Biochemist: The target is the urease accessory protein UreE from Alphaproteobacteria: MQRVTTFIPAGAESGPVSGHVELTHDARHLRRKALKLADGGAVMLDLKEAVLFASGDRLVLEDGALIEIVAAPEELYEIRARDGLHIIELAWHLGNRHLPAQIETDRILILRDHVIRQMLNGLGATVSEIVAPFQPVRGAYHGDHHHDHGHGDHDHHGHHHHHD

The starting minibinder is: SDEEEDEALARRGRRLVAAFEALLRDRAAGRGGSRRARREFRRVDPELFMVYQEMKRRRLSDPAKRRLYRRMERALIRGL

Predicted structure:
């Protein structure tokens, strides 16, 4: 099983990919893990620091082959609003609860949650169940190289990632 | 270990839901409007929601933890 220690970000130029792995949003925050490829093979991810992978990121194998990370379809709510001000208000409420959200001009997508559906209904939103890839907006500090915050232990009360 | 983390999460969830349920009882009794009561509500509600979301993500199989999860869900909805 080949090792992966680097990747090419989505949108950067590269050669053709030779395979892919489909991962839901929660499964794309990775540092060290064996990943099962769509064709049944496997690669060992072994990064120095954890990465929240985006759909279109390409893992670089030891032999130079590229394996694409693809956002797997998952159960989402599609949220639509009455108008442009209303969708902004809805996004604010979702952000206030720190929910990952994919924000588009005319809709918002979130992972399904019964409590949040009740909130959205009370705010006058139109909520539908869909199955689609989920690519929430990145946090303001995503990709920030202040990774010198060196707390890699299980003290997660002051951090935004898991150490299981 | 994952088991230790699940138990720590559940202990935190039990404390938070109990505190939140007390706030809801006070609100139902007409004691929820003070500045102090509103401040406590704003403190407990998001922490309870965070723990609730994490327990959902972990797909807990233990019956006691599933009961705790449903209790948290009911409380959060009542607080809306």
């Amino acid at each position: 099983m080949q090792r992966v220690t680097t990747f090419i970000p989505a949108g950067a130029e590269s050669g053709p990919v030779s395979g892919h792995v489909e991962l839901t949003h929660d499964a794309r925050h990775l540092r060290r893990k064996a990943l099962k490829l769509a064709d049944g093979g496997a690669v060992m991810l072994d990064l120095k620091e954890a990465v929240l992978f985006a759909s279109g990121d390409r893992l670089v194998l030891e032999d130079g082959a590229l394996i694409e990370i693809v956002a797997a379809p998952e159960e989402l709510y599609e949220i639509r609003a009455r108008d442009g001000l209303h969708i902004i208000e809805l996004a604010w409420h979702l952000g206030n609860r720190h929910l990952p959200a994919q924000i588009e001009t005319d809709r918002i997508l979130i992972l399904r949650d019964h409590v949040i559906r009740q909130m959205l209904n009370g705010l006058g939103a139109t909520v539908s169940e869909i199955v689609a890839p989920f690519q929430p907006v990145r946090g303001a500090y995503h990709g920030d190289h202040h990774h010198d915050h060196g707390h890699g232990d299980h003290d997660h009360h002051g951090h935004h990632h898991h150490h299981d | 270990s994952d088991e230790e983390e699940d138990e720590a999460l559940a202990r935190r969830g039990r404390r938070l839901v109990a505190a939140f349920e007390a706030l809801l009882r006070d609100r139902a009794a007409g004691r929820g409007g003070s500045r102090r009561a509103r401040r406590e509500f704003r403190r407990v509600d998001p922490e309870l929601f965070m723990v609730y979301q994490e327990m959902k993500r972990r797909r807990l199989s233990d019956p006691a933890k599933r009961r705790l999860y449903r209790r948290m869900e009911r409380a959060l909805i009542r607080g809306l």

Structural biologist: Every structure and binding outcome here is predicted, and none is measured.

Biochemist: What does the binder replacement E40R do?

Structural biologist: It is expected to help, and the variant becomes the parent, the design that further replacements build on. Neither Glu40 nor Arg40, in helix 2, holds a contact with UreE. The binder shifts and its Tyr52 leaves target Asp113, but that doesn't explain the gain.

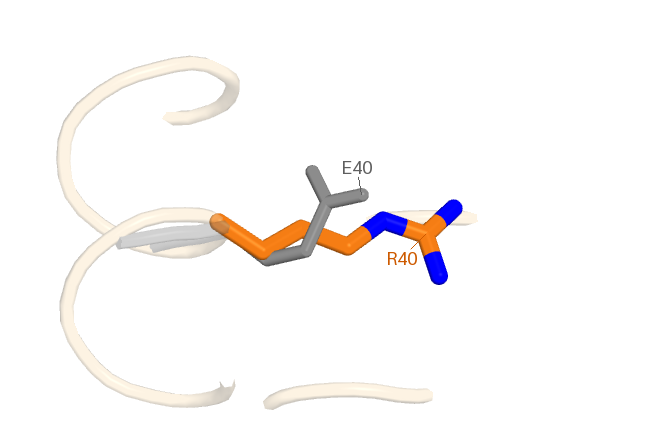
E40R, with the old side chain gray and the new one orange; target residues, blue when shown, are too distant to appear. Dashes in these pictures mark polar contacts in a single prediction; some don't hold up in repeat predictions, and the text doesn't count them.

Biochemist: What about E4D with Y52I?

Structural biologist: Predicted affinity is much lower, so the parent stays. Position 4 in helix 1 has no lasting contact either way. Tyr52 in helix 2 rests against target Val115, whereas Ile52 loses that contact and the binder sits differently. The shorter side chain may lack the ring's reach, though this round doesn't isolate it.

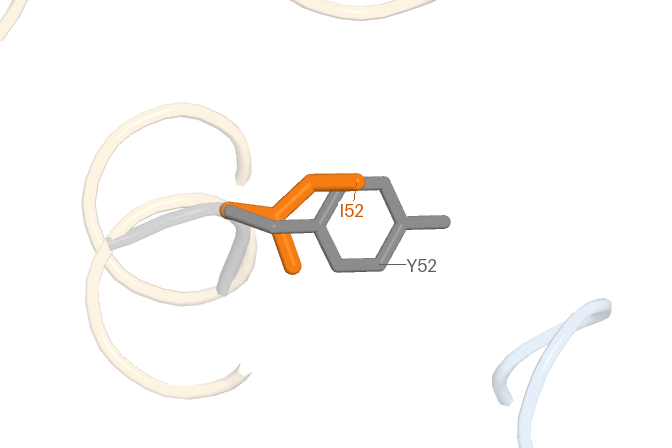
Y52I, with no target residue near enough to draw.

Biochemist: And F49M, R58W and E73F together?

Structural biologist: The calculation strongly disfavors them, and they are dropped. In the parent, Phe49 in helix 2 nestles among target Arg97, Leu99, Val115 and Ile116, Glu73 in helix 3 lies against target His114, and Arg58 has no steady partner. The variant cannot be placed reliably. I suspect the loss of the aromatic ring at 49, but any of the three could contribute.

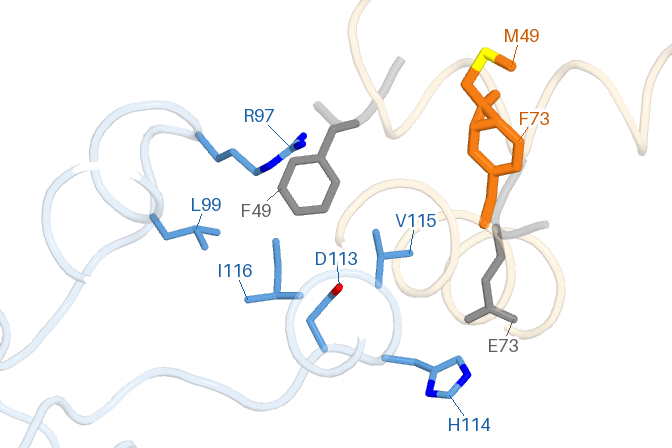
F49M and E73F overlaid on the parent's pose, with target Arg97, Leu99, His114, Val115 and Ile116.

Biochemist: How does D45I fare?

Structural biologist: It is expected to hurt badly and is not kept. Asp45 in helix 2 forms a salt bridge with target Arg97. Isoleucine has no charge to offer, which may be why no dependable binding arrangement emerges.

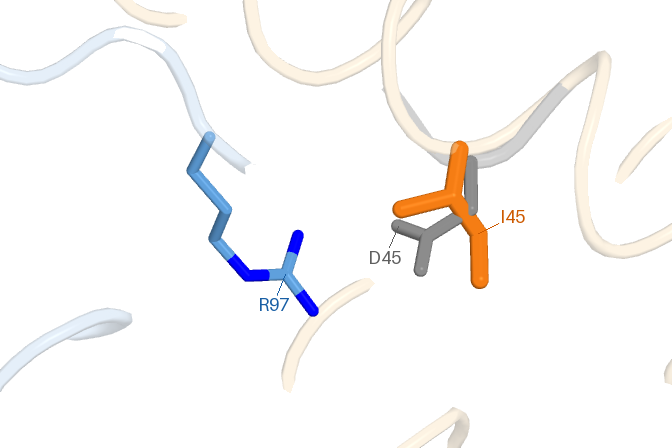
D45I overlaid on the parent's pose, beside target Arg97.

Biochemist: What happens with L76V?

Structural biologist: It gives a far poorer predicted binder, so Leu76 stays. That helix 3 leucine presses against target Val115, and with valine the binder's placement becomes uncertain. Valine is also hydrophobic, but it is shorter and less suited to helices, so reach or helix stability could be at fault.

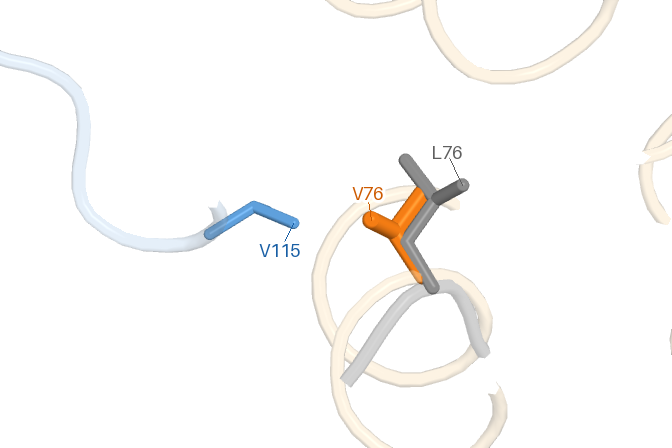
L76V overlaid on the parent's pose, beside target Val115.

Biochemist: What comes of E3D with R66Q?

Structural biologist: Predicted affinity is higher, and both enter the parent. Position 3 in helix 1 and position 66 in helix 3 make no persistent target contact before or after. The binder moves somewhat, but the contacts offer no explanation.

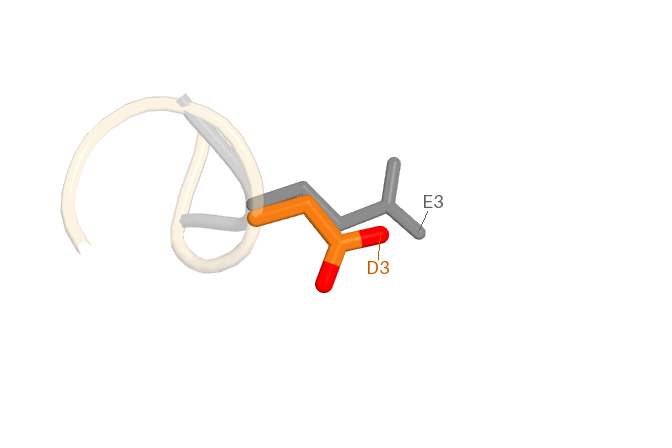
E3D, with no target residue within drawing distance.

Biochemist: And E54A?

Structural biologist: Predicted affinity is essentially unchanged, and the parent keeps Glu54. Neither side chain engages UreE consistently from this helix 2 position, which fits the neutral result.

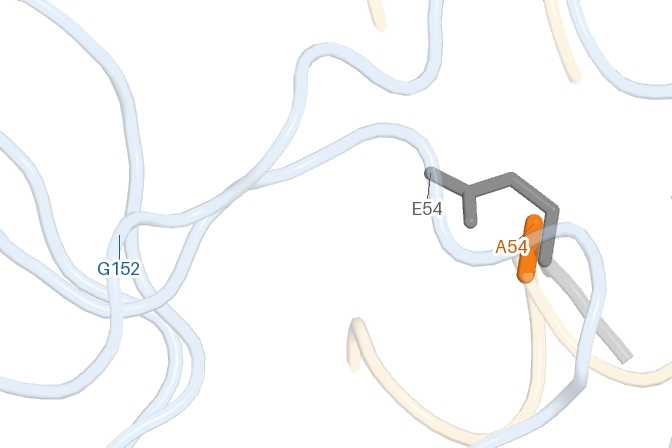
E54A, shown with target Gly152.

Biochemist: How does the round with D45W, R58Q and E73S go?

Structural biologist: The set is expected to reduce affinity and is left behind. Trp45 leans on target Arg97 in place of the salt bridge, Ser73 hydrogen-bonds to target His114 where glutamate lay against it, and position 58 remains unengaged. As the binder shifts, its Tyr52 meets target His114 and gains hydrogen bonds to it and to Asp113. These additions may not repay the lost charge pair, though the replacements' effects can't be separated.

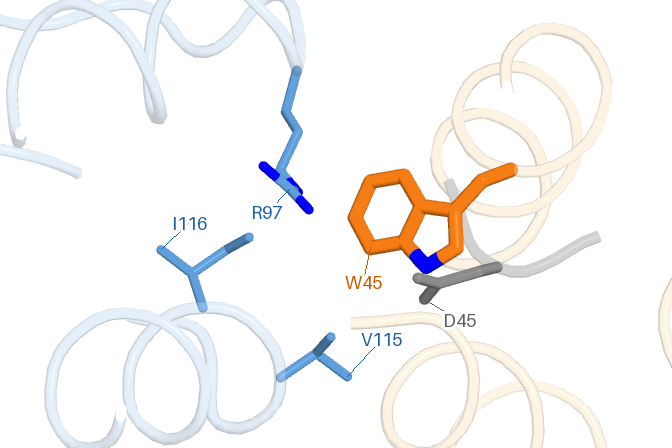
D45W with target Arg97, Val115 and Ile116.

Biochemist: What does A8E do?

Structural biologist: It is disfavored by the calculation, so the parent is unchanged. Neither alanine nor glutamate at this helix 1 site has a stable target contact, leaving the decline unexplained.

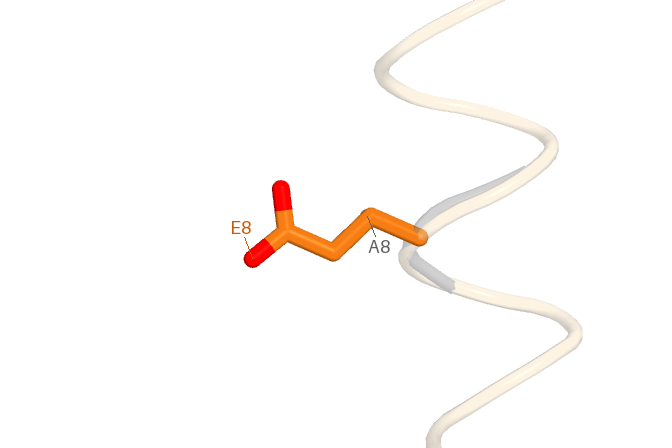
A8E, with no target residue close enough to show.

Biochemist: What about Q53R and I77Q?

Structural biologist: They are expected to reduce affinity sharply, and neither is kept. In helix 2, Gln53 hydrogen-bonds to target Asp113, while Arg53 lies against target Leu99 instead. In helix 3, Gln77 retains isoleucine's contacts with target Val115 and Gln118 and adds hydrogen bonds to His114 and Gln118. However, binder Phe49 loses target Leu99, and binder Leu76 loses target Val115. The new polar bonds seem a poor trade for the original bond and hydrophobic fit.

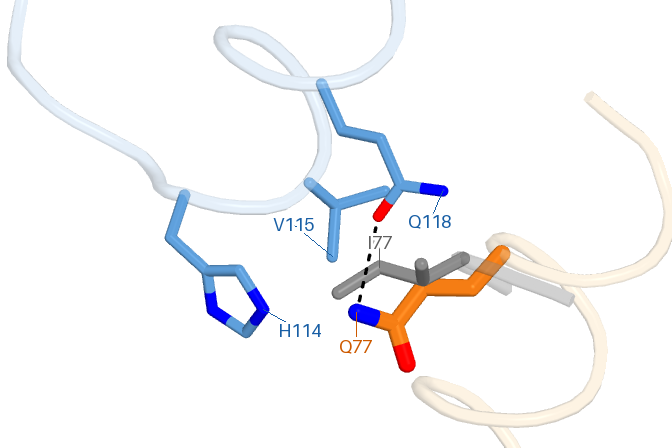
I77Q with target His114, Val115 and Gln118.

Biochemist: And A8E combined with P46D and K65Q?

Structural biologist: This is a better predicted binder, and all three pass into the parent. Pro46 in helix 2 has no steady partner, but Asp46 forms a salt bridge with target Arg97, joining binder Asp45. Position 8 and position 65, in helix 3, remain out of regular contact. Since A8E alone is disfavored, the added charge pair is a plausible cause, although P46D is never tried by itself.

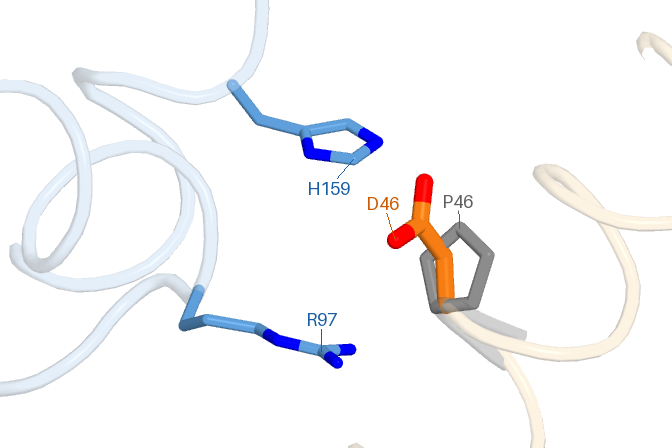
P46D with target Arg97 and His159.

Biochemist: How does F49R turn out?

Structural biologist: Predicted affinity is far lower, so Phe49 remains. Its ring sits against target Arg97, Leu99, Val115 and Ile116, and the arginine variant finds no convincing placement. A positive charge probably suits neither that largely hydrophobic patch nor the target's nearby Arg97.

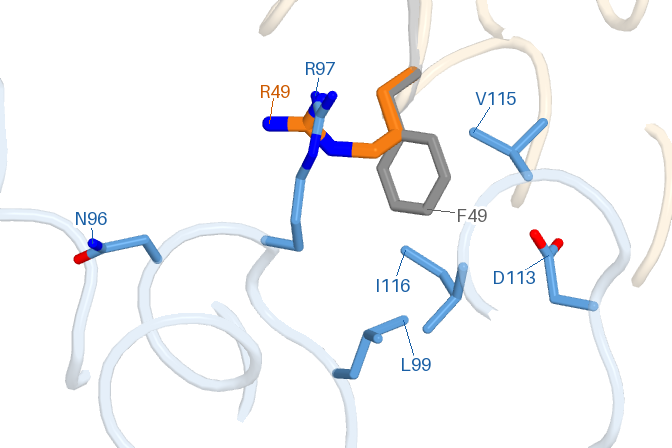
F49R overlaid on the parent's pose, with target Asn96, Arg97, Leu99, Asp113, Val115 and Ile116.

Biochemist: What follows from D45E with L80I?

Structural biologist: The pair is expected to hurt and is not adopted. Glu45 preserves the salt bridge to target Arg97, and Ile80, at the binder's tail, touches target Gln118 and Met119 as leucine does. But the binder shifts, and its Asp46 loses the bridge to Arg97, while its Tyr52 gains a hydrogen bond to target Asp113. Perhaps the longer acid prevents both carboxylates from sharing the arginine, though Ile80 may matter too.

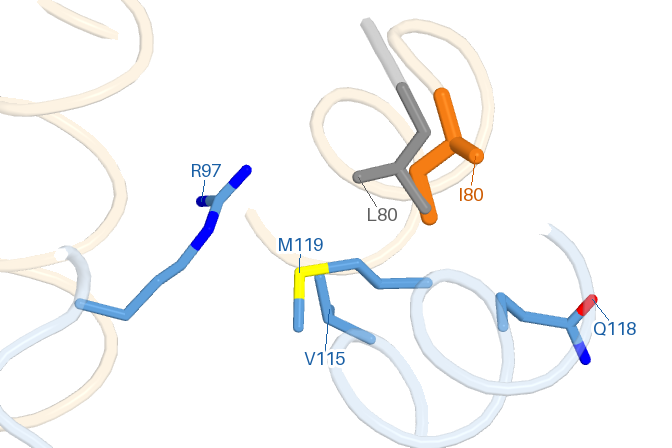
L80I with target Arg97, Val115, Gln118 and Met119.

Biochemist: What about R39K, D45Q and L80H?

Structural biologist: They are heavily disfavored by the calculation, and the parent stands. Position 39 in helix 2 has no firm contact either way. With the binder shifted, His80 keeps leucine's partners, adds target Val115 and hydrogen-bonds to the backbone of target Val115 and Met119. Neutral Gln45, however, loses the salt bridge to target Arg97, which plausibly outweighs those additions.

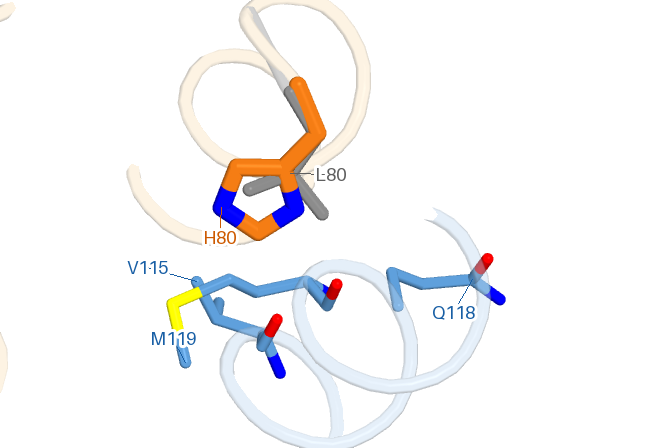
L80H with target Val115, Gln118 and Met119.

Biochemist: And D45M?

Structural biologist: That makes a much poorer predicted binder, so Asp45 stays. Methionine only grazes target Arg97, the binder moves, and its Asp46 loses its salt bridge too. This suggests that Asp45 helps hold its neighbor in position.

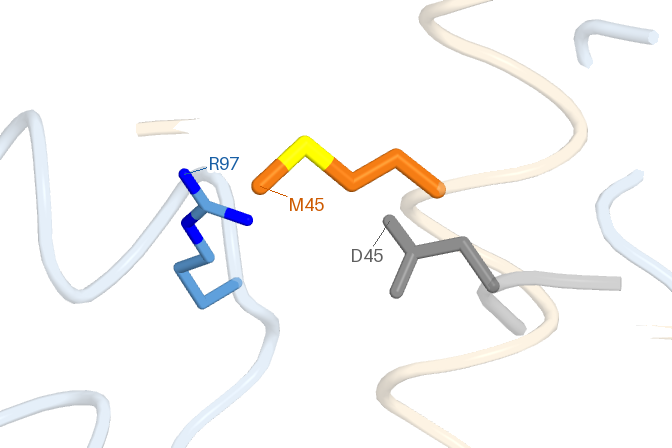
D45M beside target Arg97.

Biochemist: Which design comes out best overall?

Structural biologist: The one carrying E3D, A8E, E40R, P46D, K65Q and R66Q. Its predicted affinity is far higher than the starting design's, and its interface is modelled with confidence. Its sequence is: SDDEEDEELARRGRRLVAAFEALLRDRAAGRGGSRRARRRFRRVDDELFMVYQEMKRRRLSDPAQQRLYRRMERALIRGL

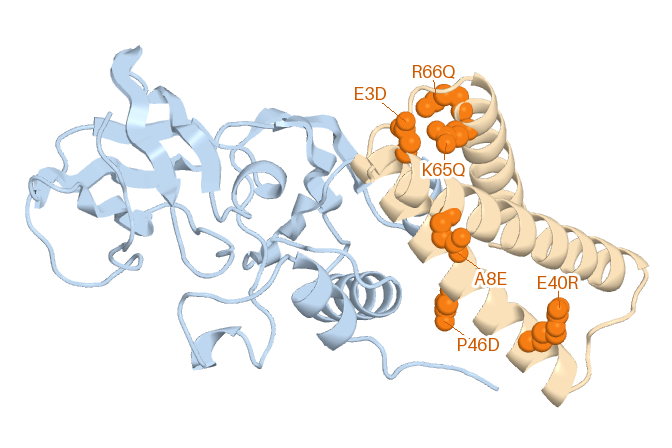
The whole final complex, with UreE pale blue, the binder pale orange and side chains that differ from the start as orange spheres.

Biochemist: So what does this target want from a binder?

Structural biologist: The predictions favor hydrophobic contact around target Val115, flanked by charge pairs. On the binder, that means aromatic Phe49 against target Arg97, Leu99, Val115 and Ile116, with Tyr52, Leu76 and Ile77 also gathered around Val115 and Leu80 covering target Gln118 and Met119. On one flank, short acids at binder positions 45 and 46 pair with target Arg97. Elsewhere, binder Gln53 hydrogen-bonds to target Asp113, and binder Glu73 lies against target His114. Binder Lys56, never varied, forms a salt bridge with target Asp113 and a hydrogen bond to the backbone of target Arg112.

Single replacements make the clearest case for keeping Asp45, Phe49 and Leu76, while support for the other varied interface positions comes from combined rounds. The calculations disfavor removing the charge at 45, putting arginine at 49 or shortening 76 to valine. They also favor preserving the salt bridges and hydrophobic fit over trading them for extra hydrogen bonds.